The target was a Xanthomonadaceae protein of the GlcNAc-PI de-N-acetylase family.

Target sequence: MRSDVSAQPAPPLLAVFVHPDDEFAAFPWLRRALAEGRAVDAVWLTDGGWGGQDMARRRAESVAVLSALGMDPARMHFCGEQWGIADGGLHLRLDEAVPRALERFGSVRGGEVLMPAWEGGHHDHDAGHLVGIAVAQARGARMWQFSLYHGEGLRGPWFKVLSPLPANGASEVLPTTLGERLRYAAACLAYRSQWKSFVGLLPFYLWRMLGADAFRRQPVDPRRTAQRPHAGPMLYERRGGPSWAEFAAATAAHRQA

Starting minibinder sequence: GEEVPFSFKKTVKDDDGDDVLLDVYITVDRYDHDPDDDDDRTIIMTITVKSKKGTKKYTFVVV

This is the structural model for those sequences.
């Protein structure tokens, strides 16, 4: 007689994002957690409105894509829009965003929190990493980071996608089938408002996504946030974002000493 | 009309761990329904993946 192996609840997962469409880098983690019957929540910490982008359209695109993966729309939390946190400005609003995230997400115990990597690609991603740590610590949850893009070791506008920083520790590969990776690459096309980015970026994402090791995560060590993600300029510094010094000053109260 | 494709070849592991050479094509077709209004257009993106085992296509209307 088979014992009741379902008596233990599946651990909850909170996925932290900052911009609508960032979730592309996390598709397999979300899909796996849903297939395991886990409670999966996703939060976006900015409004996605940089440069006059249509925030409602971007939100609808993320809802459609994640619903197709099997996520419940009631578990999709567009908090940056609700809280009025502008795309590009999360690092300036952590004194508000962290307490609000703790109020909304901090009472769940255990499970996992998945957050953007501490990697110096986009300053909102690094700021979102800090919010993710705060929520995970309040939950007593395991902390995982996923890479989106960064410029470590490169010059000018060049960057790497889905390429975890070695400084963030050993990475764990999420096994995926080739068919899954092709479907995830194709799902990126559903972000119709971002079509101009797709023309420029899709070959690089597809090249990376076709590899069996495309989707990796690293444990989070909060002490890494005491210092810049890597040697040399951050990609966001090269692209008209804040300097590391400006980011560090704005986020000092929220980084591990 | 159809635009010049981006293409590449890559050897990857299939689900059995065997090497498979993929020949990958990405094409973008743009149709301007009103040439005086850049906002009235249709963009079709297609990913074509060829291998010795066959061809798969993923077509997406981006408008």
């Amino acid at each position: 007689m088979r014992s009741d192996v379902s008596a233990q609840p599946a651990p909850p997962l909170l996925a932290v994002f900052v911009h609508p469409d960032d979730e592309f880098a996390a598709f397999p983690w979300l899909r796996r957690a849903l297939a395991e019957g886990r409670a999966v929540d996703a939060v976006w910490l900015t409004d996605g409105g940089w440069g006059g982008q249509d925030m409602a359209r971007r939100r609808a695109e993320s809802v459609a894509v994640l619903s197709a993966l099997g996520m419940d729309p009631a578990r999709m939390h567009f908090c940056g829009e609700q809280w009025g946190i502008a795309d590009g400005g999360l690092h300036l609003r952590l004194d508000e965003a962290v307490p609000r995230a703790l109020e909304r997400f901090g009472s769940v115990r255990g499970g996992e929190v998945l957050m953007p990597a501490w990697e110096g690609g986009h300053h909102d991603h690094d700021a979102g990493h800090l919010v993710g740590i705060a929520v995970a610590q309040a939950r007593g949850a395991r902390m995982w980071q996923f890479s989106l893009y960064h410029g470590e070791g490169l010059r000018g506008p060049w960057f790497k996608v889905l390429s975890p920083l070695p400084a963030n520790g050993a990475s764990e590969v999420l096994p995926t089938t080739l068919g899954e990776r092709l479907r995830y690459a194709a799902a990126c096309l559903a972000y119709r408002s971002q079509w101009k980015s797709f023309v420029g970026l899709l070959p690089f994402y597809l090249w990376r996504m076709l590899g069996a090791d495309a989707f990796r995560r690293q444990p989070v060590d909060p002490r890494r946030t005491a210092q810049r993600p890597h040697a040399g300029p951050m990609l966001y510094e090269r692209r008209g974002g804040p300097s590391w010094a400006e980011f560090a000053a704005a986020t000092a109260a929220h980084r591990q000493a | 009309g159809e635009e010049v494709p981006f293409s590449f070849k890559k050897t990857v592991k299939d689900d059995d761990g065997d090497d498979v050479l993929l020949d990958v094509y990405i094409t973008v077709d743009r149709y301007d329904h009103d040439p005086d209004d850049d906002d009235d257009r249709t963009i079709i993106m297609t990913i074509t993946v060829k291998s010795k085992k066959g061809t798969k296509k993923y077509t997406f209307v981006v408008v």

None of these binders was made or assayed; all structures and effects on binding are predictions.

Round 1 introduced F60Y in strand 4 of the binder, and the mutation was predicted to be neutral. F60 had rested against L189 and A190 in a target helix. Tyrosine keeps the aromatic ring and adds a hydroxyl, but the variant could not be placed reliably on the target, so its contacts were uncertain. The starting design remained the running best.

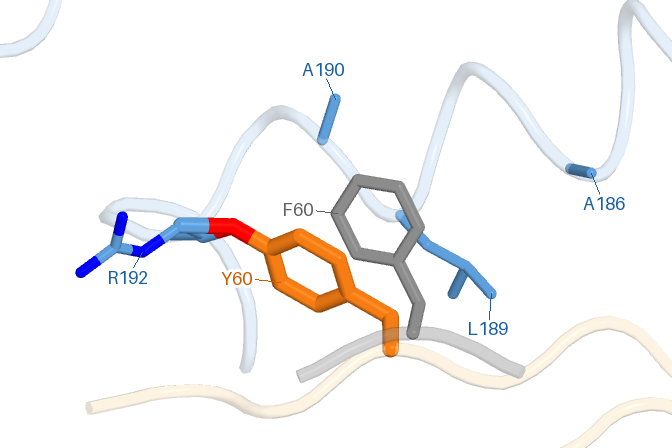
F60Y is shown with the old side chain in gray, the new one in orange, and target residues A186, L189, A190 and R192 in blue. In every panel, a dashed line is a polar contact in that particular model; the description keeps to bonds found in a majority of the models.

In round 2, V62L, also in strand 4, scored about level with the running best and was not kept. Valine had touched the target's R192 and W195, whereas the longer leucine met L189 in a shifted pose. The binder's V24 and R30 picked up target L210 and W195, respectively, while its I26 and I47 lost target L202. These gains and losses may have cancelled out.

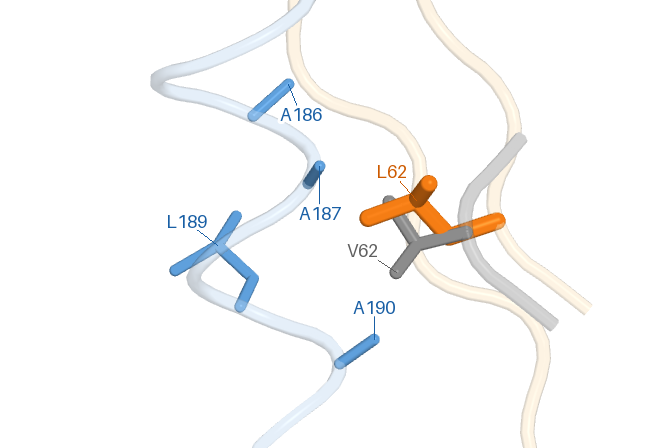
V62L near target A186, A187, L189 and A190, with the old binder overlaid on the new pose.

Round 3 paired two strand 4 mutations, Y58S/V62E, which the calculation neither favored nor disfavored. The small serine kept the tyrosine's contact with target A186 but lost L182. Glutamate gave up target W195, stayed against R192 and formed a salt bridge with R57. The charge pairing may have offset the lost hydrophobic packing, though the two effects were not separated. Neither mutation was carried forward.

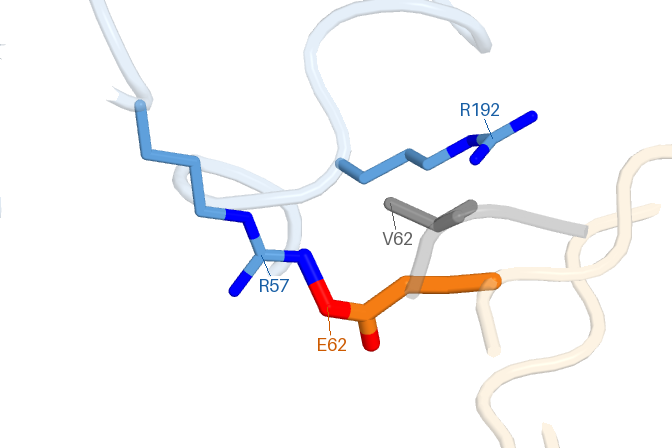
V62E with target R57 and R192, the old binder superimposed on the new pose.

F6M/K10Y, in strand 1, underperformed in silico in round 4 and was dropped. In the running best, the binder's F6 lay against target P203, while its K10 leaned on target W207 and hydrogen-bonded to that residue's backbone. The variant gave no trustworthy pose, so the cost could not be traced to new contacts or assigned to either mutation.

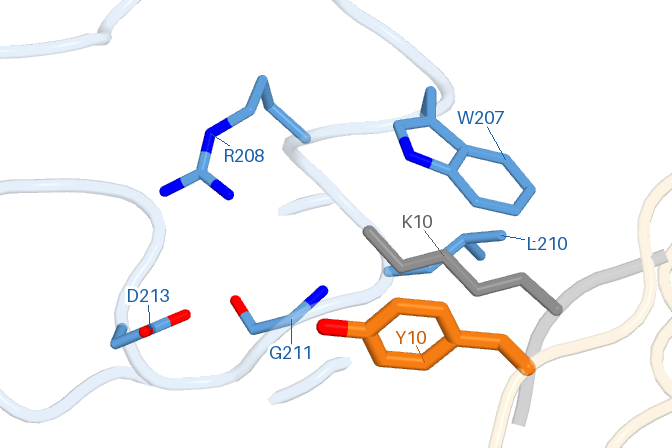
K10Y beside target W207, R208, L210, G211 and D213.

Round 5 tried F8Q in the same strand and was expected neither to help nor to hurt. Phenylalanine had spanned target L206, W207 and L210, while the polar glutamine touched only W207. The binder's K10 also lost its hydrogen bond. Neighbors may have compensated, since binder F6 now reached target L206 and W207, and binder K10 reached target L210. The running best kept F8.

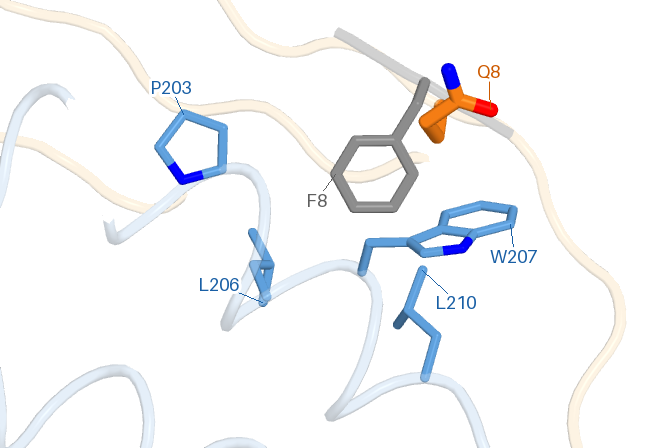
F8Q among target P203, L206, W207 and L210.

In round 6, the strand 1 mutation K10M scored below the running best and was discarded. Methionine resembles the aliphatic stem of lysine but lacks the amino group that can donate a hydrogen bond to the backbone of target W207. The variant's pose was too uncertain to confirm an explanation. Because F8Q had lost that bond without a clear penalty, lysine's charge or shape may also have mattered.

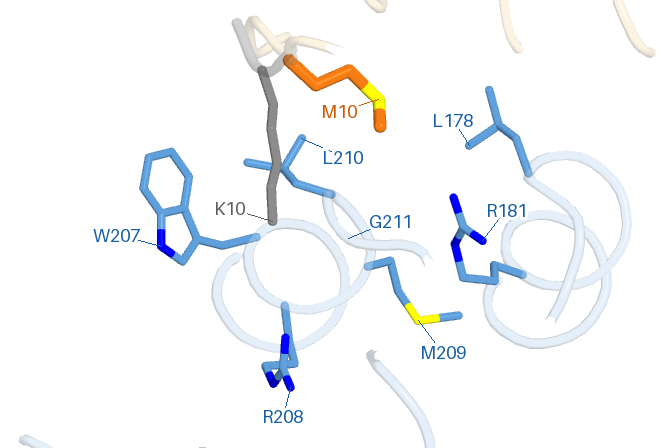
K10M with target L178, R181 and the stretch from W207 to G211.

V61T, in strand 4, made little difference to the prediction in round 7 and was left behind. The valine's backbone had hydrogen-bonded to target R192, while threonine, similar in shape but more polar, made no lasting contact with the target. That bond apparently contributed little in this pose.

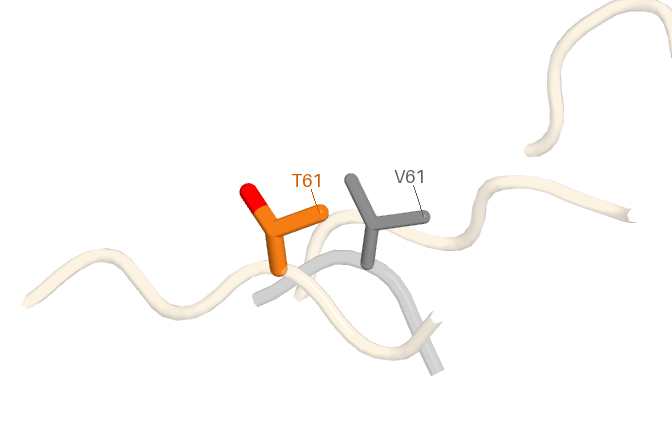
V61T, with no target residue near enough to be drawn.

Round 8 combined mutations in strands 1 and 3 as K10M/R41I, and the pair was predicted to be deleterious. The binder's R41 had no persistent target contact to lose, whereas its K10 had engaged target W207. No dependable pose emerged. The result was consistent with that of K10M alone and said little about isoleucine at position 41. The starting design was still the running best.

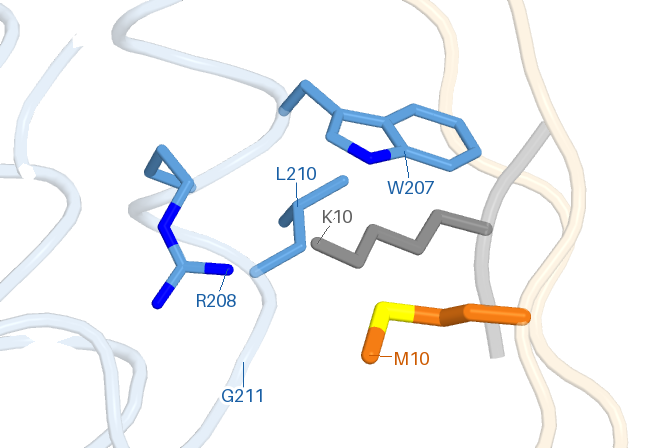
K10M alongside target W207, R208, L210 and G211.

In round 9, I43F in strand 3 scored far above the running best and replaced it. Isoleucine had touched only target W195, while phenylalanine reached both W195 and L189. The larger, flat ring probably filled the space between these hydrophobic side chains more completely.

The pose shifted as well. Binder F6 gained target L202 and L206, and binder K10 gained target L210. Meanwhile, the binder's D15 let go of target T177 and L178, and its I26 lost target L202. A single mutation had thus rearranged contacts across the interface, and some of the predicted benefit may have come from that resettling.

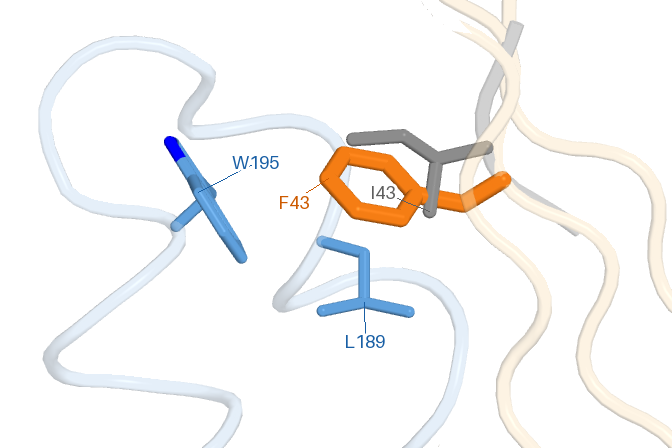
I43F with target L189 and W195, the old binder laid over the new pose.

Round 10 added M45L/Y58H, in strands 3 and 4, to the I43F design, and the calculation disfavored the pair. The flexible methionine had reached target A186, L189 and L202, but the shorter, branched leucine kept only A186. Tyrosine had touched target G179 and L182, and the smaller, more polar histidine kept only L182. Elsewhere, binder F6 lost target L202 and L206, and binder D39 lost a backbone hydrogen bond to target R192. Thinner hydrophobic packing was a plausible cause, although neither mutation was examined alone. Both were rejected.

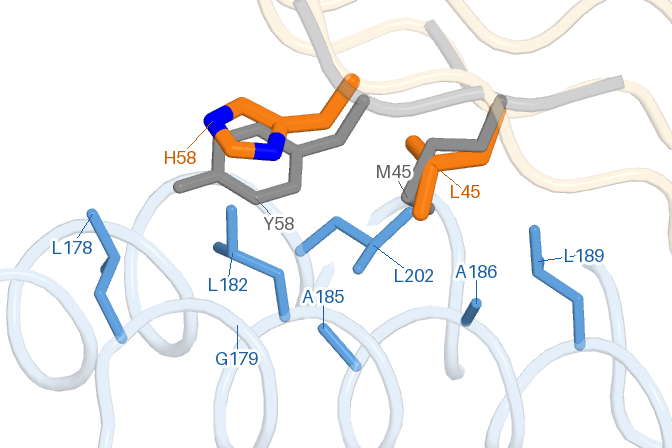
M45L/Y58H amid target L178, G179, L182, A185, A186, L189 and L202.

E3R/R41V, in strands 1 and 3, outperformed the running best in silico in round 11, and both mutations were carried forward. Binder position 3 had no stable target contact before or after. In the I43F design, binder R41 had touched target W195 and made a backbone hydrogen bond to target R192, but it also sat near the positive charge of target R57. Valine gave up those interactions and simply packed against R192. Relief of charge repulsion could explain the gain, though a contribution from E3R could not be excluded.

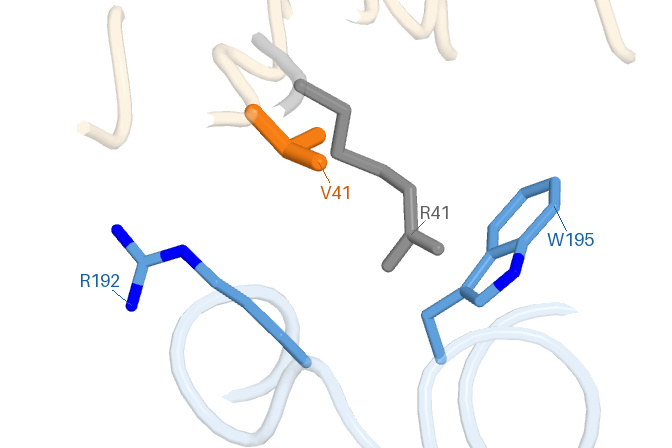
R41V next to target R192 and W195.

Round 12 made V28I in strand 2, which was predicted to be beneficial and joined the running best. Both side chains lay against target L189, so the contacts alone did not explain the improvement. Isoleucine keeps the beta branching that suits a strand, and its extra carbon may have made the fit snugger.

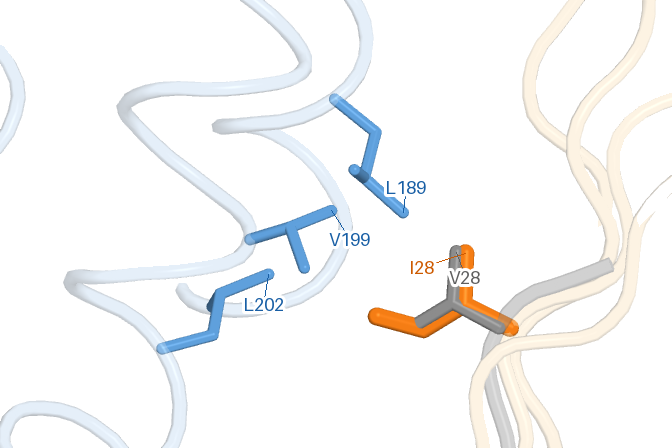
V28I near target L189, V199 and L202.

In round 13, V63N at the binder's C terminus scored on a par with the running best and was not adopted. Valine and asparagine each made a backbone hydrogen bond to target R192. An interaction made by the main chain can survive a change of side chain, which probably accounted for the tolerance.

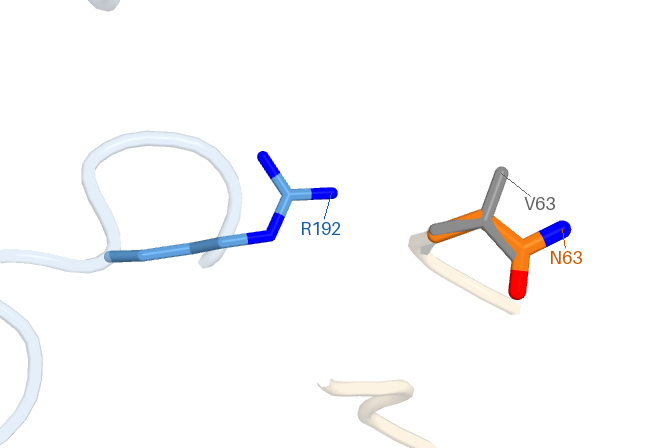
V63N with target R192.

Round 14 brought in D38P/V49I, in a loop and in strand 3, and the pair was expected to help. Aspartate had only grazed target R57, whereas proline packed against it. At binder position 49, valine had no consistent contact, and isoleucine just brushed target L178, L182 and L210. Proline may have stiffened the loop in a useful shape, and isoleucine may have extended the hydrophobic face, but their shares were unknown. This variant became the running best.

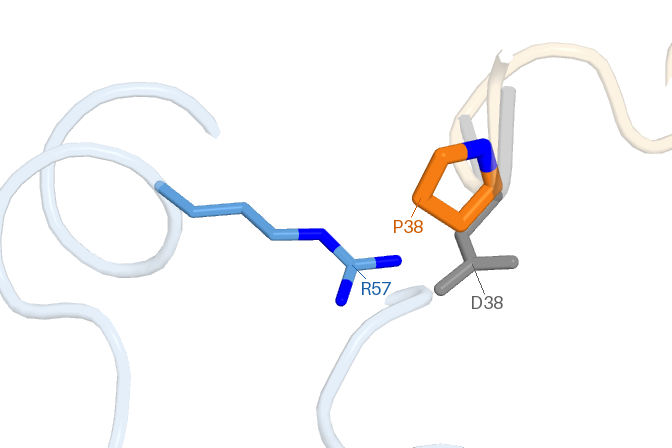
D38P beside target R57.

In round 15, V62Y in strand 4 scored far below the running best and was not retained. By this stage, binder V62 sat against target A186, L189 and A190. Tyrosine kept those partners and added packing and a hydrogen bond to the backbone of target A187, while binder M45 lost target A185. These contacts did not account for so large a drop. One possibility is that the bulky ring fitted poorly against the helix, since the smaller leucine and glutamate had been tolerated here, albeit before the running best changed pose.

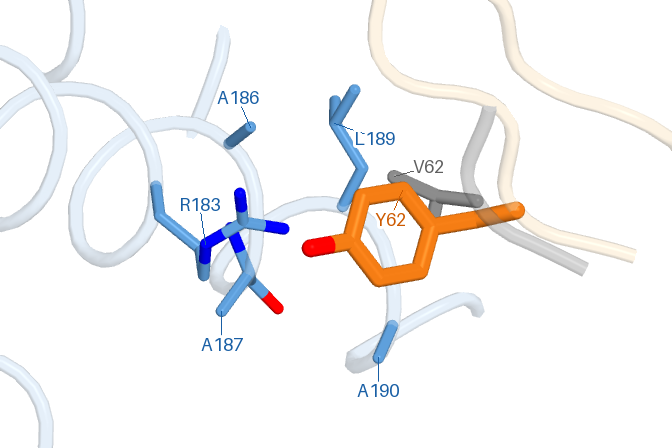
V62Y with target R183, A186, A187, L189 and A190.

The best design overall was the one from round 14, carrying E3R/V28I/D38P/R41V/I43F/V49I. It scored far above the starting design, and its interface was predicted with confidence.

Final minibinder sequence: GERVPFSFKKTVKDDDGDDVLLDVYITIDRYDHDPDDPDDVTFIMTITIKSKKGTKKYTFVVV

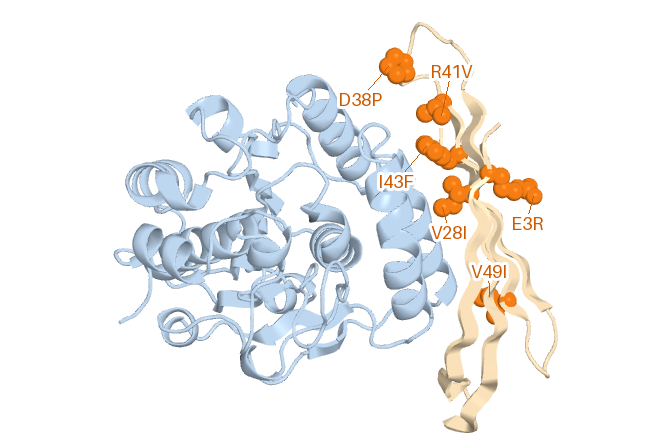
The whole final complex, with the target in pale blue, the binder in pale orange and the side chains that differ from the start as orange spheres.

Taken together, the predictions favored a binder that laid a hydrophobic sheet across the target's helices. At its center, they preferred an aromatic F43 spanning target L189 and W195, isoleucine over valine at position 28, and a long, flexible M45 reaching target A185, A186, L189 and L202. On one side, the binder's F6, F8, K10 and V12 covered the target surface from L202 to L210, with lysine preferred at position 10 and glutamine tolerated at position 8. On the other, the binder's I47, Y58 and F60 supplied nonpolar surface to target L182, and its compact V62 sat against target A186, L189 and A190. Near target R57 and R192, the favored design had uncharged P38 and V41, a salt bridge from its acidic D39, and backbone hydrogen bonds from its D39 and V63.

The calculations argued against replacing binder K10 with a hydrophobic residue, shortening the side chains at positions 45 and 58 together, and, most strongly, putting a bulky tyrosine at position 62. More tentatively, they favored keeping the binder's positive charges away from target R57.